Researcher: The target is a bacterial 7-alpha-hydroxysteroid dehydrogenase.

Target sequence: MNGSNHMKNKTLVISGATRGIGKAILYRFAQSGVNIAFTYNKNVEEANKIIEDVEQKYSIKAKAYPLNVLEPEQYTDLFKQIDADFDRVDFFISNAIIYGRSVVGDLRRLCD

Starting minibinder: PLFVYPPAKSSESEEAKRLVKEIQKLAKELYEKAQKGGSDEELDELIKKLVDAIEAYTKATGN

Here is the predicted structure of the unmutated complex.
Amino acid sequence: MNGSNHMKNKTLVISGATRGIGKAILYRFAQSGVNIAFTYNKNVEEANKIIEDVEQKYSIKAKAYPLNVLEPEQYTDLFKQIDADFDRVDFFISNAIIYGRSVVGDLRRLCD
Amino acid sequence: PLFVYPPAKSSESEEAKRLVKEIQKLAKELYEKAQKGGSDEELDELIKKLVDAIEAYTKATGN
């Protein structure tokens, strides 16, 4: 019985999270009370199902954003949208199957 | 590859620096196991360890 939860009300940004290990990571954070900003490439239907499921089960805020991980300039616009929708970003997990070092560099610039 | 951010800052405690290294090690192990077709149980165990380590880091840094 843990009266403190260091994860509650924090925010995770996670890419590539509509299937596989990215989805499993998303659910594990949501279980801890973490709000979720996540990306999908093509499967908007699965993204919407995930939002409904985690918001109902864990009473957290979730939003999904389209992202093609092969176009790293989209990350600047992505984080602008996330900053408008969420009060904070505490964790970032890149679960892109295909990305280069320039994608990592762009993401790091957004973290101060 | 799976990338977990942020990296440890040089001003953080030795425990926080250790936890960041553990987080990156776990993320690498998870990615490699997933590529090799690791069982769902193995992947779930690594995910739990990863998130537990991130929680410990959050506690250690006061974030």

Modeller: The structures and binding effects here are all computed predictions, so experiments might show something different.

Researcher: Is binding gained or reduced with V51H in the binder?

Modeller: Gained, by prediction. Val51, in the binder's second helix, lies against the target's Arg28 and Phe29. Histidine keeps those contacts, reaches Met7 and Ser32, and hydrogen-bonds to Ser32. A longer side chain with a polar ring seems to suit this partly polar patch. This variant becomes the current lead.

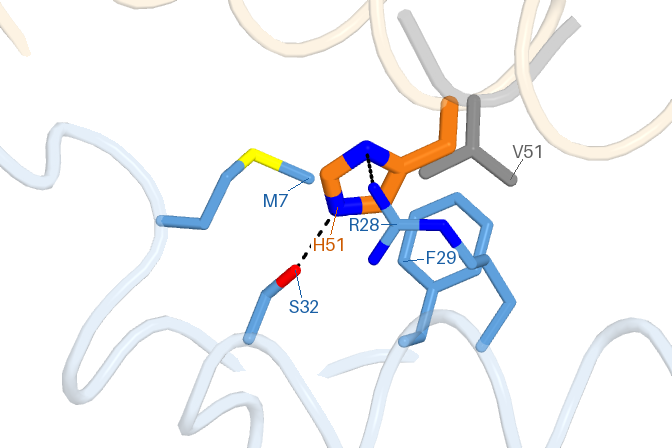
V51H, with the old side chain in gray, the new one in orange, and target Met7, Arg28, Phe29 and Ser32 in blue. Here and below, any dashes link polar atoms that lie close in one sampled model; only those that persist from model to model count as bonds in the text.

Researcher: Where does L2I/Y31I/E55R/K59L fall: stronger binder, weaker binder or no change?

Modeller: A much weaker binder, as modelled. In the current lead, Leu2 meets target Ile93 and Asn95, Tyr31 meets Ile97, Glu55 meets Met7, and Lys59 meets His6. The variant has no reliable placement on the target, so the responsible mutation can't be identified.

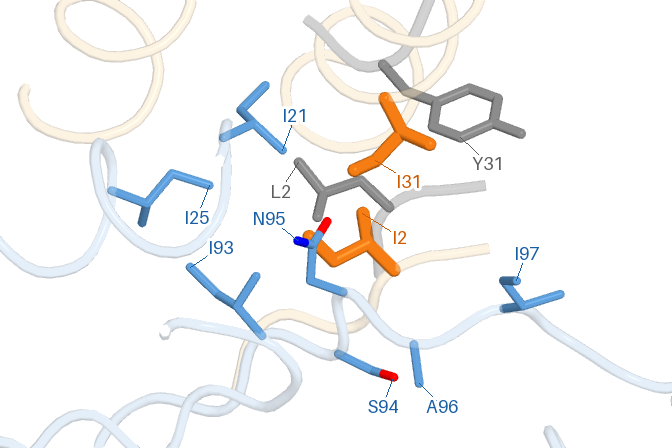
L2I and Y31I, with target Ile93, Asn95 and Ile97.

Researcher: Is L2A/Y5M/K48L/H51P predicted to be the better binder?

Modeller: No, predicted far worse, with no dependable pose. Proline removes the binder's hydrogen bond from His51 to target Ser32 and may distort the second helix. Binder Leu2 and Tyr5 also give up the side chains that meet target Ile93 and Phe92, respectively, while Lys48 only grazed Arg28. Several changes could share the blame.

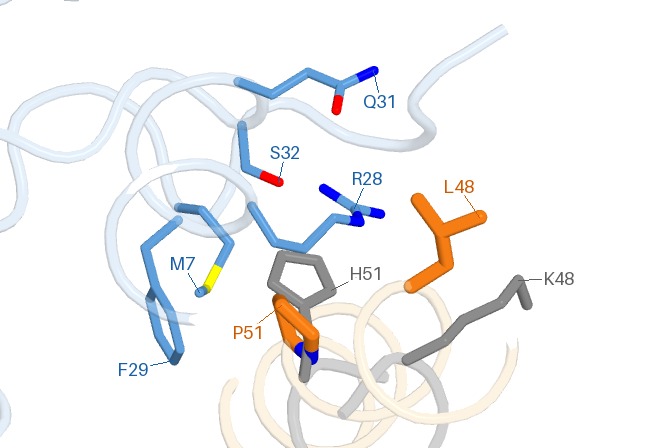
H51P and K48L, with target Met7, Arg28, Phe29 and Ser32.

Researcher: Does Y5G make the binder less effective?

Modeller: No, it's predicted to be about equally effective. Tyr5, on the binder's short strand, pairs its backbone with target Phe92 and rests against Phe92 and Leu107. Glycine only brushes Asp90 and Cys111. The pose shifts, and binder Leu2 takes over from Phe3 in pairing with target Ser94. That rearrangement may offset the missing ring. The current lead stays.

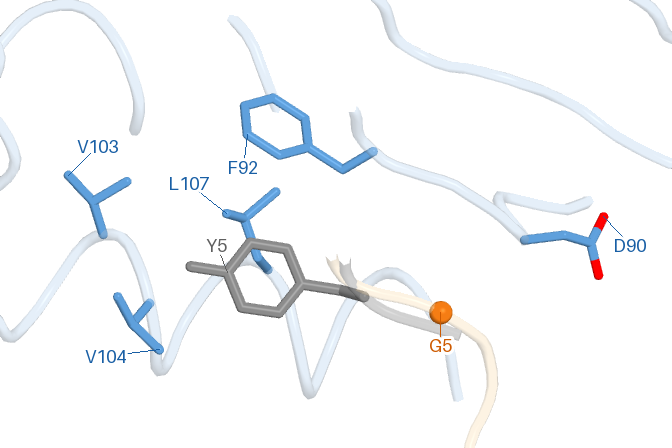
Y5G, with target Asp90, Phe92 and Leu107.

Researcher: Does L43G/I47V/E55Q gain or lose binding?

Modeller: It loses a great deal in the prediction, and the contacts don't explain the size of the drop. Binder Val47 still meets target Ala24, Ile25 and Arg28, Gln55 still meets Met7, and position 43 remains marginal to Ile21. Binder Leu30 does lose target Ile25, and Phe3 loses Ala96. Glycine and valine may weaken the helix or its packing.

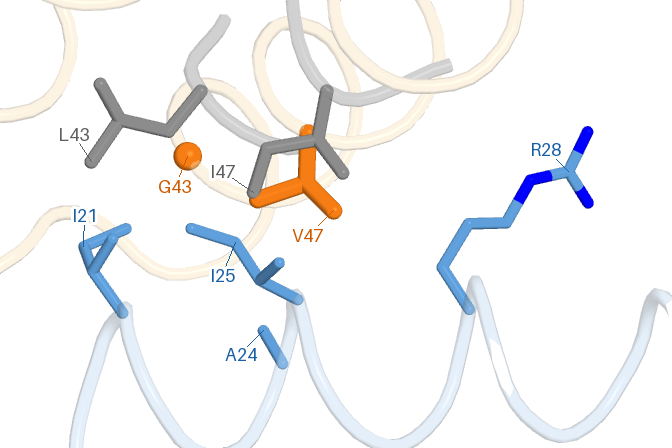
I47V and L43G, with target Ile21, Ala24, Ile25 and Arg28.

Researcher: Stronger, weaker or unchanged with P1Y/P7I/L30W/I54V?

Modeller: Predicted much weaker, and the complex is too uncertain to read. The current lead's Pro1 and Pro7 contact target Ala96 and Asp90, respectively. Its Leu30 covers Ile21 and Ile25, and its Ile54 covers Phe29 and Phe91. Tryptophan might crowd one hydrophobic patch and valine underfill the other, but neither is tested alone.

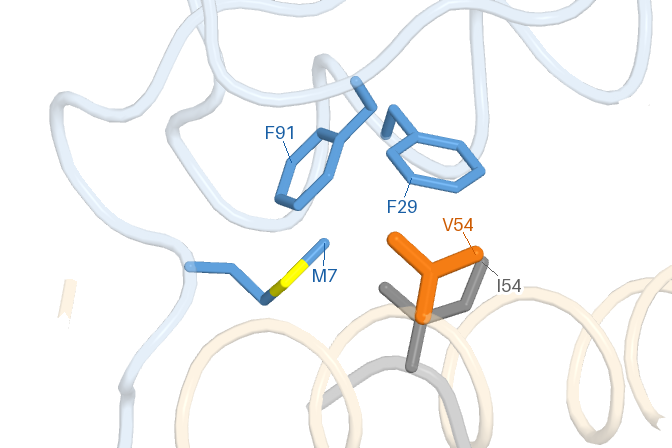
I54V, with target Met7, Phe29 and Phe91.

Researcher: Is V4A expected to bind better?

Modeller: No, it's expected to bind far worse. Val4, on the binder's strand, sits against target Ile93. With alanine that contact goes and the pose shifts. Ala4 pairs with target Phe92 in place of binder Tyr5, and binder Phe3 loses its backbone bond to Ser94. Valine's branched, strand-favoring side chain probably helps keep the pairing in register.

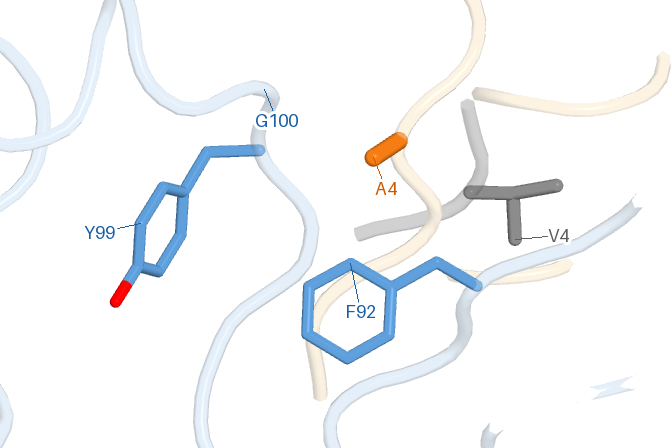
V4A, with the old binder laid onto the new pose and target Phe92, Tyr99 and Gly100 drawn.

Researcher: Does K48P/E55Y/N63D leave the binder less effective?

Modeller: Yes, far less by prediction, with no trustworthy pose. Binder Lys48 hardly engages target Arg28, but proline in mid-helix could disrupt its neighbors. Binder Glu55's contact with Met7 and Asn63's hydrogen bond with Lys10 are also at stake, and these effects can't be separated.

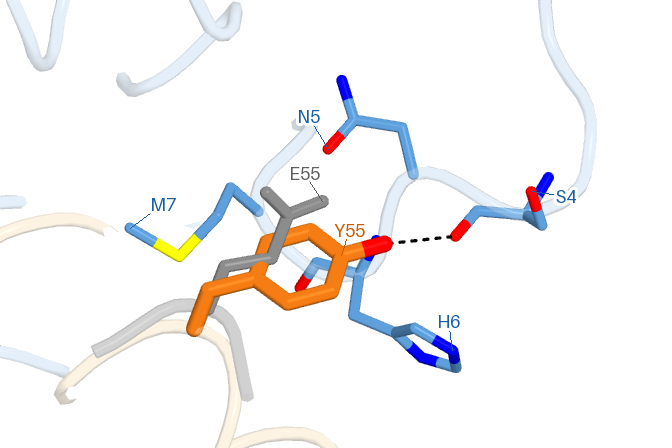
E55Y, with target Asn5, His6 and Met7.

Researcher: Is binding gained or reduced with L30S/I47P/H51F/T58G?

Modeller: Reduced in the model, and the pose moves. Binder Phe51 covers the same target residues as histidine but cannot hydrogen-bond to Ser32. Binder Ser30 gives up Ile25 and only skims Ile21, Pro47 exchanges Arg28 for Ile21, and Gly58 keeps just a faint contact with His6. Lost packing and a less stable helix may both contribute.

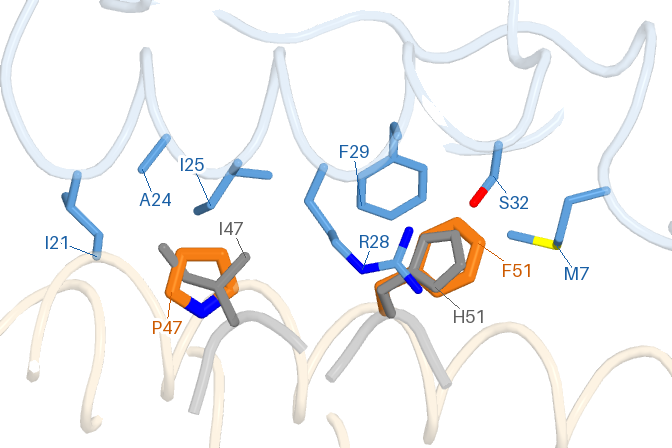
H51F and I47P, with target Ile21, Ile25, Arg28, Phe29 and Ser32.

Researcher: Which bin takes F3T/K48Q/H51S/E55S: stronger, weaker or no change?

Modeller: Weaker, by a wide predicted margin. Binder Thr3 loses Phe3's hold on target Ser94 and Ala96, and Ser51 seems too short to fill histidine's place. Binder Ser55 still meets Met7. Gln48 gains a hydrogen bond to target Arg28, but binder Asp52 loses its salt bridge to that arginine.

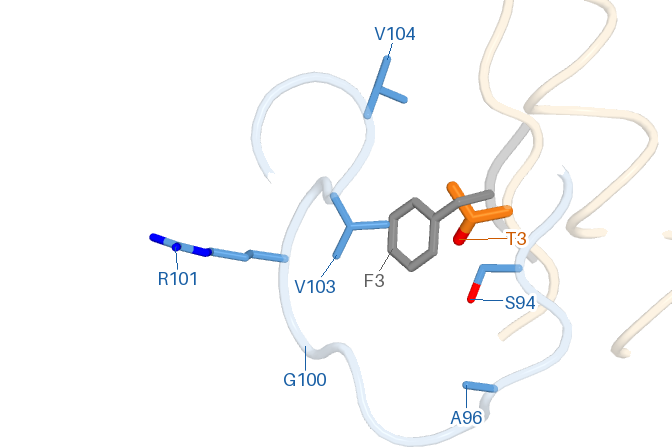
F3T, with target Ser94 and Ala96.

Researcher: Is E12N/K48D/K59I predicted to be the better binder?

Modeller: Yes, predicted better. Binder Lys48 puts a positive charge near target Arg28, whereas aspartate forms a salt bridge with it. Binder Ile59 keeps lysine's contact with His6, and loop position 12 stays off the target. Binder Leu2, Phe3 and Tyr5 also pick up target Ile25, Phe92 and Cys111, respectively. The charge reversal is a plausible cause, though it isn't isolated. All three mutations enter the current lead.

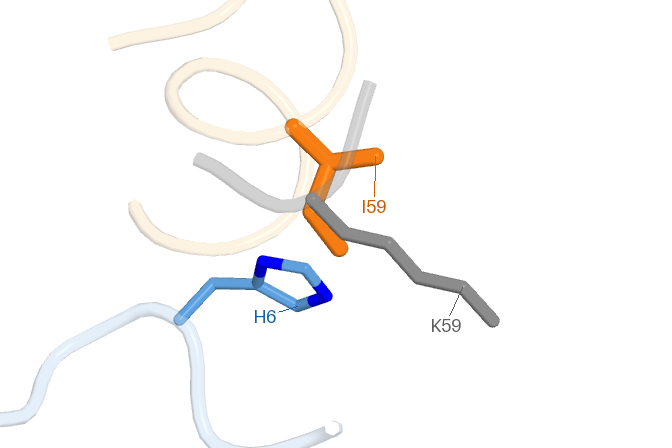
K59I, with target His6.

Researcher: Does N63Y render the binder less effective?

Modeller: Yes, less effective as computed. Asn63, the binder's last residue, has a backbone-mediated hydrogen bond with target Lys10, while tyrosine merely leans on that lysine. Farther away, binder Phe3 loses target Phe92 and Tyr5 loses Cys111. The ring appears to be a poor trade for the polar link.

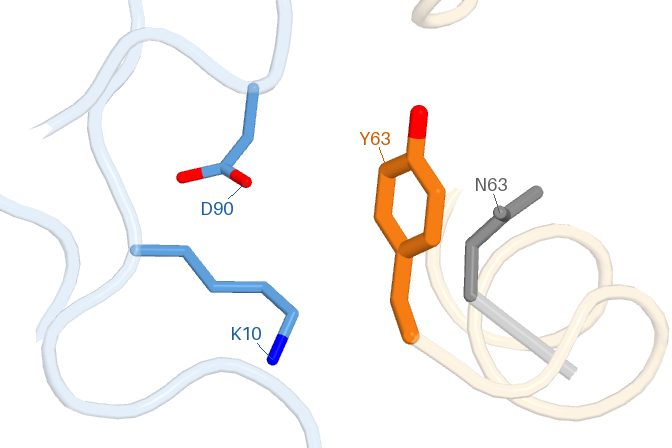
N63Y, with target Lys10 and Asp90.

Researcher: Does binding rise or fall with P1W/Y5I/A34L?

Modeller: It's predicted to fall sharply, in a shifted pose. Binder Trp1 reaches target Ile21, Ile25 and Arg101, which proline did not, and Leu34 keeps alanine's contact with Ile21. But binder Ile5 leaves Phe92 for Val104, and Leu2 loses Ile25, Ile93 and Asn95. The added bulk may displace the binder's N-terminal segment.

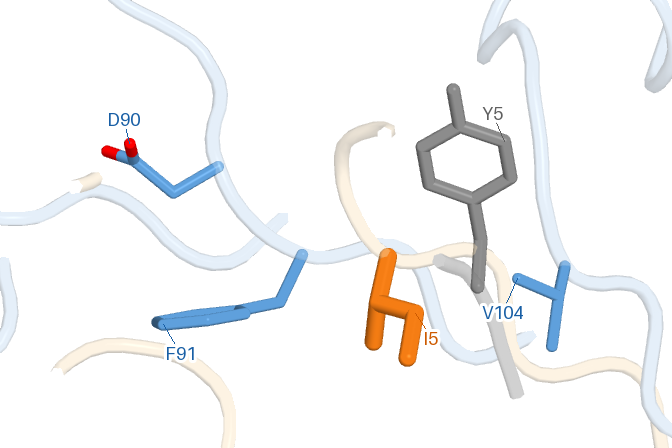
Y5I, with the old binder laid onto the new pose and target Asp90, Phe91 and Val104 drawn.

Researcher: Is P1N/L2D/D48S a stronger binder, a weaker one or no different?

Modeller: Weaker, according to the model. The pose changes, and neither Asn1 nor Asp2 of the binder stays in touch with the target. Aspartate is probably a poor match for leucine's site by target Ile25 and Ile93. Binder Ser48 also forfeits the salt bridge to Arg28, so two parts of the interface suffer together.

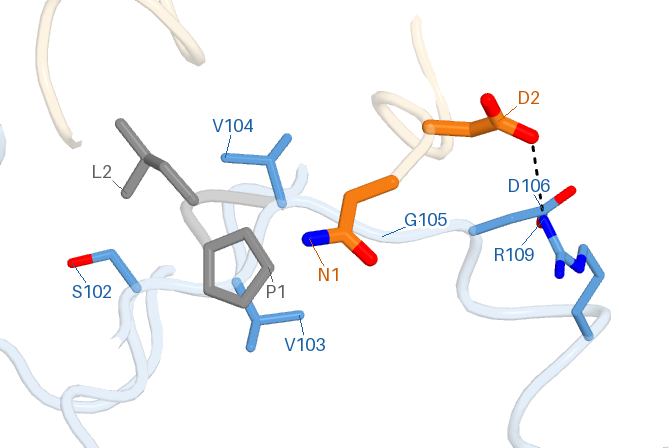
L2D and P1N, with the old binder laid onto the new pose and target Ser102, Val103 and Val104 drawn.

Researcher: Is L2V/F3R/L43Q/H51F expected to be the better binder?

Modeller: No, predicted worse. The pose shifts, binder Val2 and Arg3 leave their predecessors' sites, and the strand loses its backbone bonds to target Phe92 and Ser94. Binder Gln43 gains contact with Ile21. Phe51 preserves the packing but lacks the hydrogen bonds that the current lead's histidine makes to target Arg28 and Ser32.

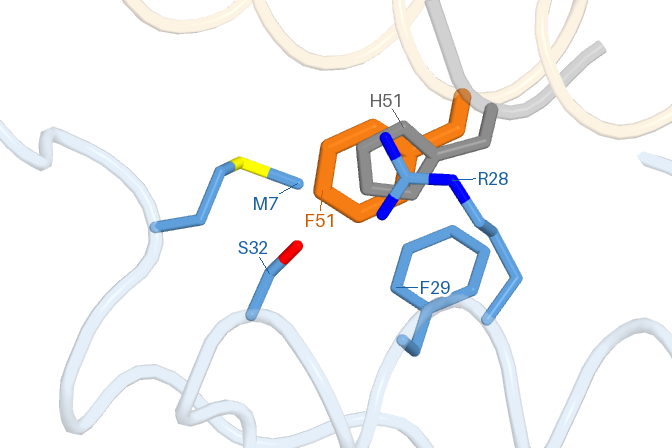
H51F, with target Met7, Arg28, Phe29 and Ser32.

Researcher: Does F3E/P6L/A8G/I54M make the binder less effective?

Modeller: No, it's predicted to be more effective. Binder Glu3 loses the ring's contact with target Phe92 but keeps the backbone bond to Ser94. Binder Leu6 reaches Phe91, where proline had no stable contact, and Met54 adds Ile93 to Phe29 and Phe91. Gly8 stays clear of the target, while binder Pro7 gains Asp90 and Phe91. Fuller burial of this hydrophobic patch may explain the gain, though no single mutation can be credited. This becomes the current lead.

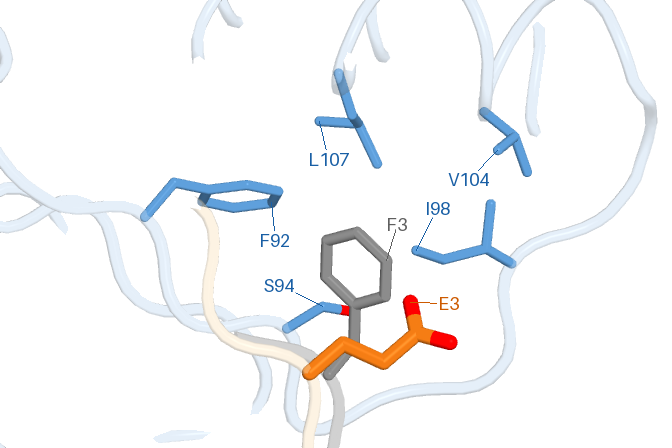
F3E, with target Phe92 and Ser94.

Researcher: Is binding gained or reduced with L2N/L6F/S10R?

Modeller: Reduced, by prediction, with an altered pose. Binder Asn2 meets target Ser94 and Asn95, giving up leucine's contacts with Ile25 and Ile93. Binder Phe6 still meets Phe91, and Arg10, like serine, stays off the target. The lost hydrophobic contacts at position 2 are a plausible cause.

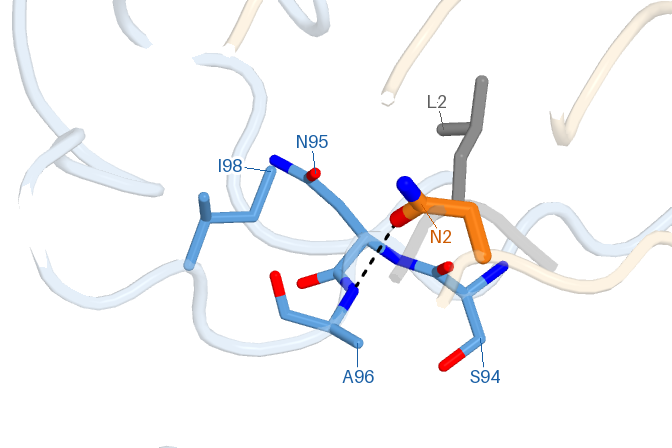
L2N, with the old binder laid onto the new pose and target Ser94, Asn95 and Ala96 drawn.

Researcher: Where does P7L/S10G/K33R belong: stronger, weaker or no change?

Modeller: Essentially no predicted change. Binder Leu7 keeps proline's contacts with target Asp90, Phe91 and Cys111 and adds a backbone hydrogen bond to Asp90, but binder Glu55 loses its packing against His6. Binder positions 10 and 33 remain out of contact. The current lead stays.

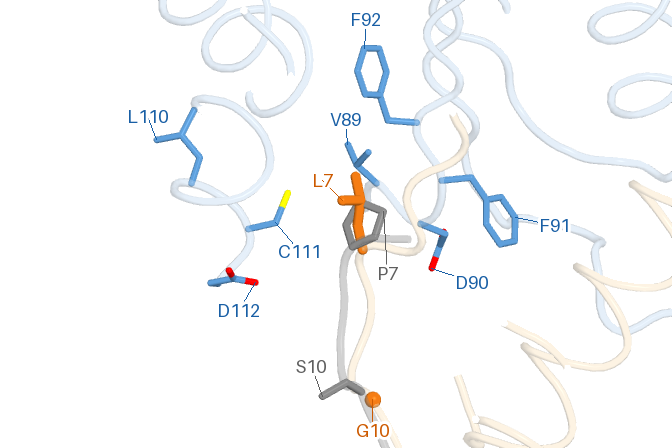
P7L and S10G, with target Asp90, Phe91 and Cys111.

Researcher: Is L30E/L43Y/E55K predicted to be the better binder?

Modeller: No, predicted far worse. Binder Glu30 leaves target Ile25 and puts a charge against the nonpolar Ile21, which Tyr43 also contacts. Binder Lys55 keeps Met7 but loses glutamate's hydrogen bond to the His6 backbone. Binder Leu2 loses target Ile93 and Ala34 loses Ile21, suggesting a disturbed hydrophobic patch.

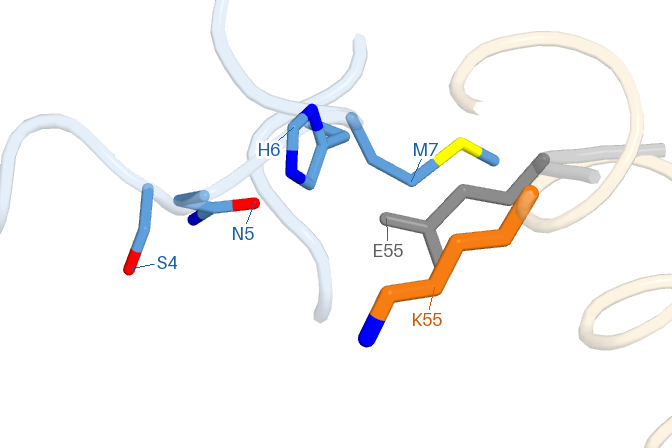
E55K, with target His6 and Met7.

Researcher: Which design is best overall?

Modeller: The one carrying F3E/P6L/A8G/E12N/K48D/V51H/I54M/K59I. Its modelled interface is confident, and it's predicted to bind far better than the start.

Final sequence: PLEVYLPGKSSNSEEAKRLVKEIQKLAKELYEKAQKGGSDEELDELIDKLHDAMEAYTIATGN

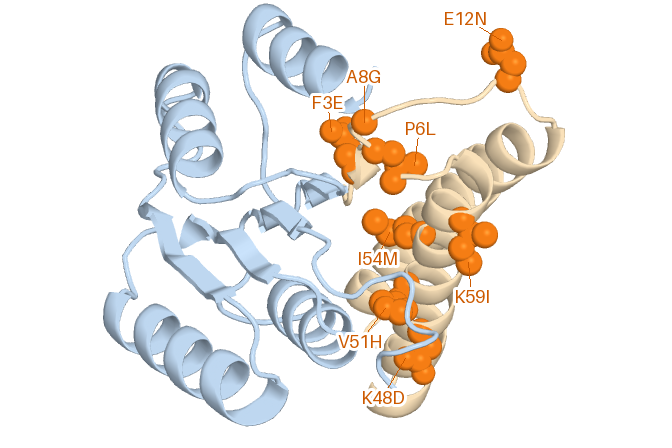
The final complex, with the target pale blue, the binder pale orange and side chains that differ from the start as orange spheres.

Researcher: What does this target want from a binder?

Modeller: The predictions favor a short strand paired with target Phe92 and Ser94, with binder Val4 against Ile93. Binder positions 3 and 5 supply the backbone bonds, and each can lose its ring in some settings, though most variants changing them fare poorly.

They also favor nonpolar side chains over target Ile21, Ile25, Phe29, Phe91 and Ile93, supplied by binder Leu2, Leu6, Leu30, Ala34, Ile47 and Met54. Around that patch, binder His51 hydrogen-bonds to target Arg28 and Ser32, Asp48 and Asp52 form salt bridges with Arg28, Glu55 bonds to the His6 backbone, and Asn63 links to Lys10 and Arg88.

The clearest things to avoid are alanine at binder position 4 and tyrosine at 63, which lower predicted binding on their own. Polar residues at 2 or 30, replacements for His51 or Glu55, and proline or glycine in the second helix also accompany predicted losses, though always alongside other mutations.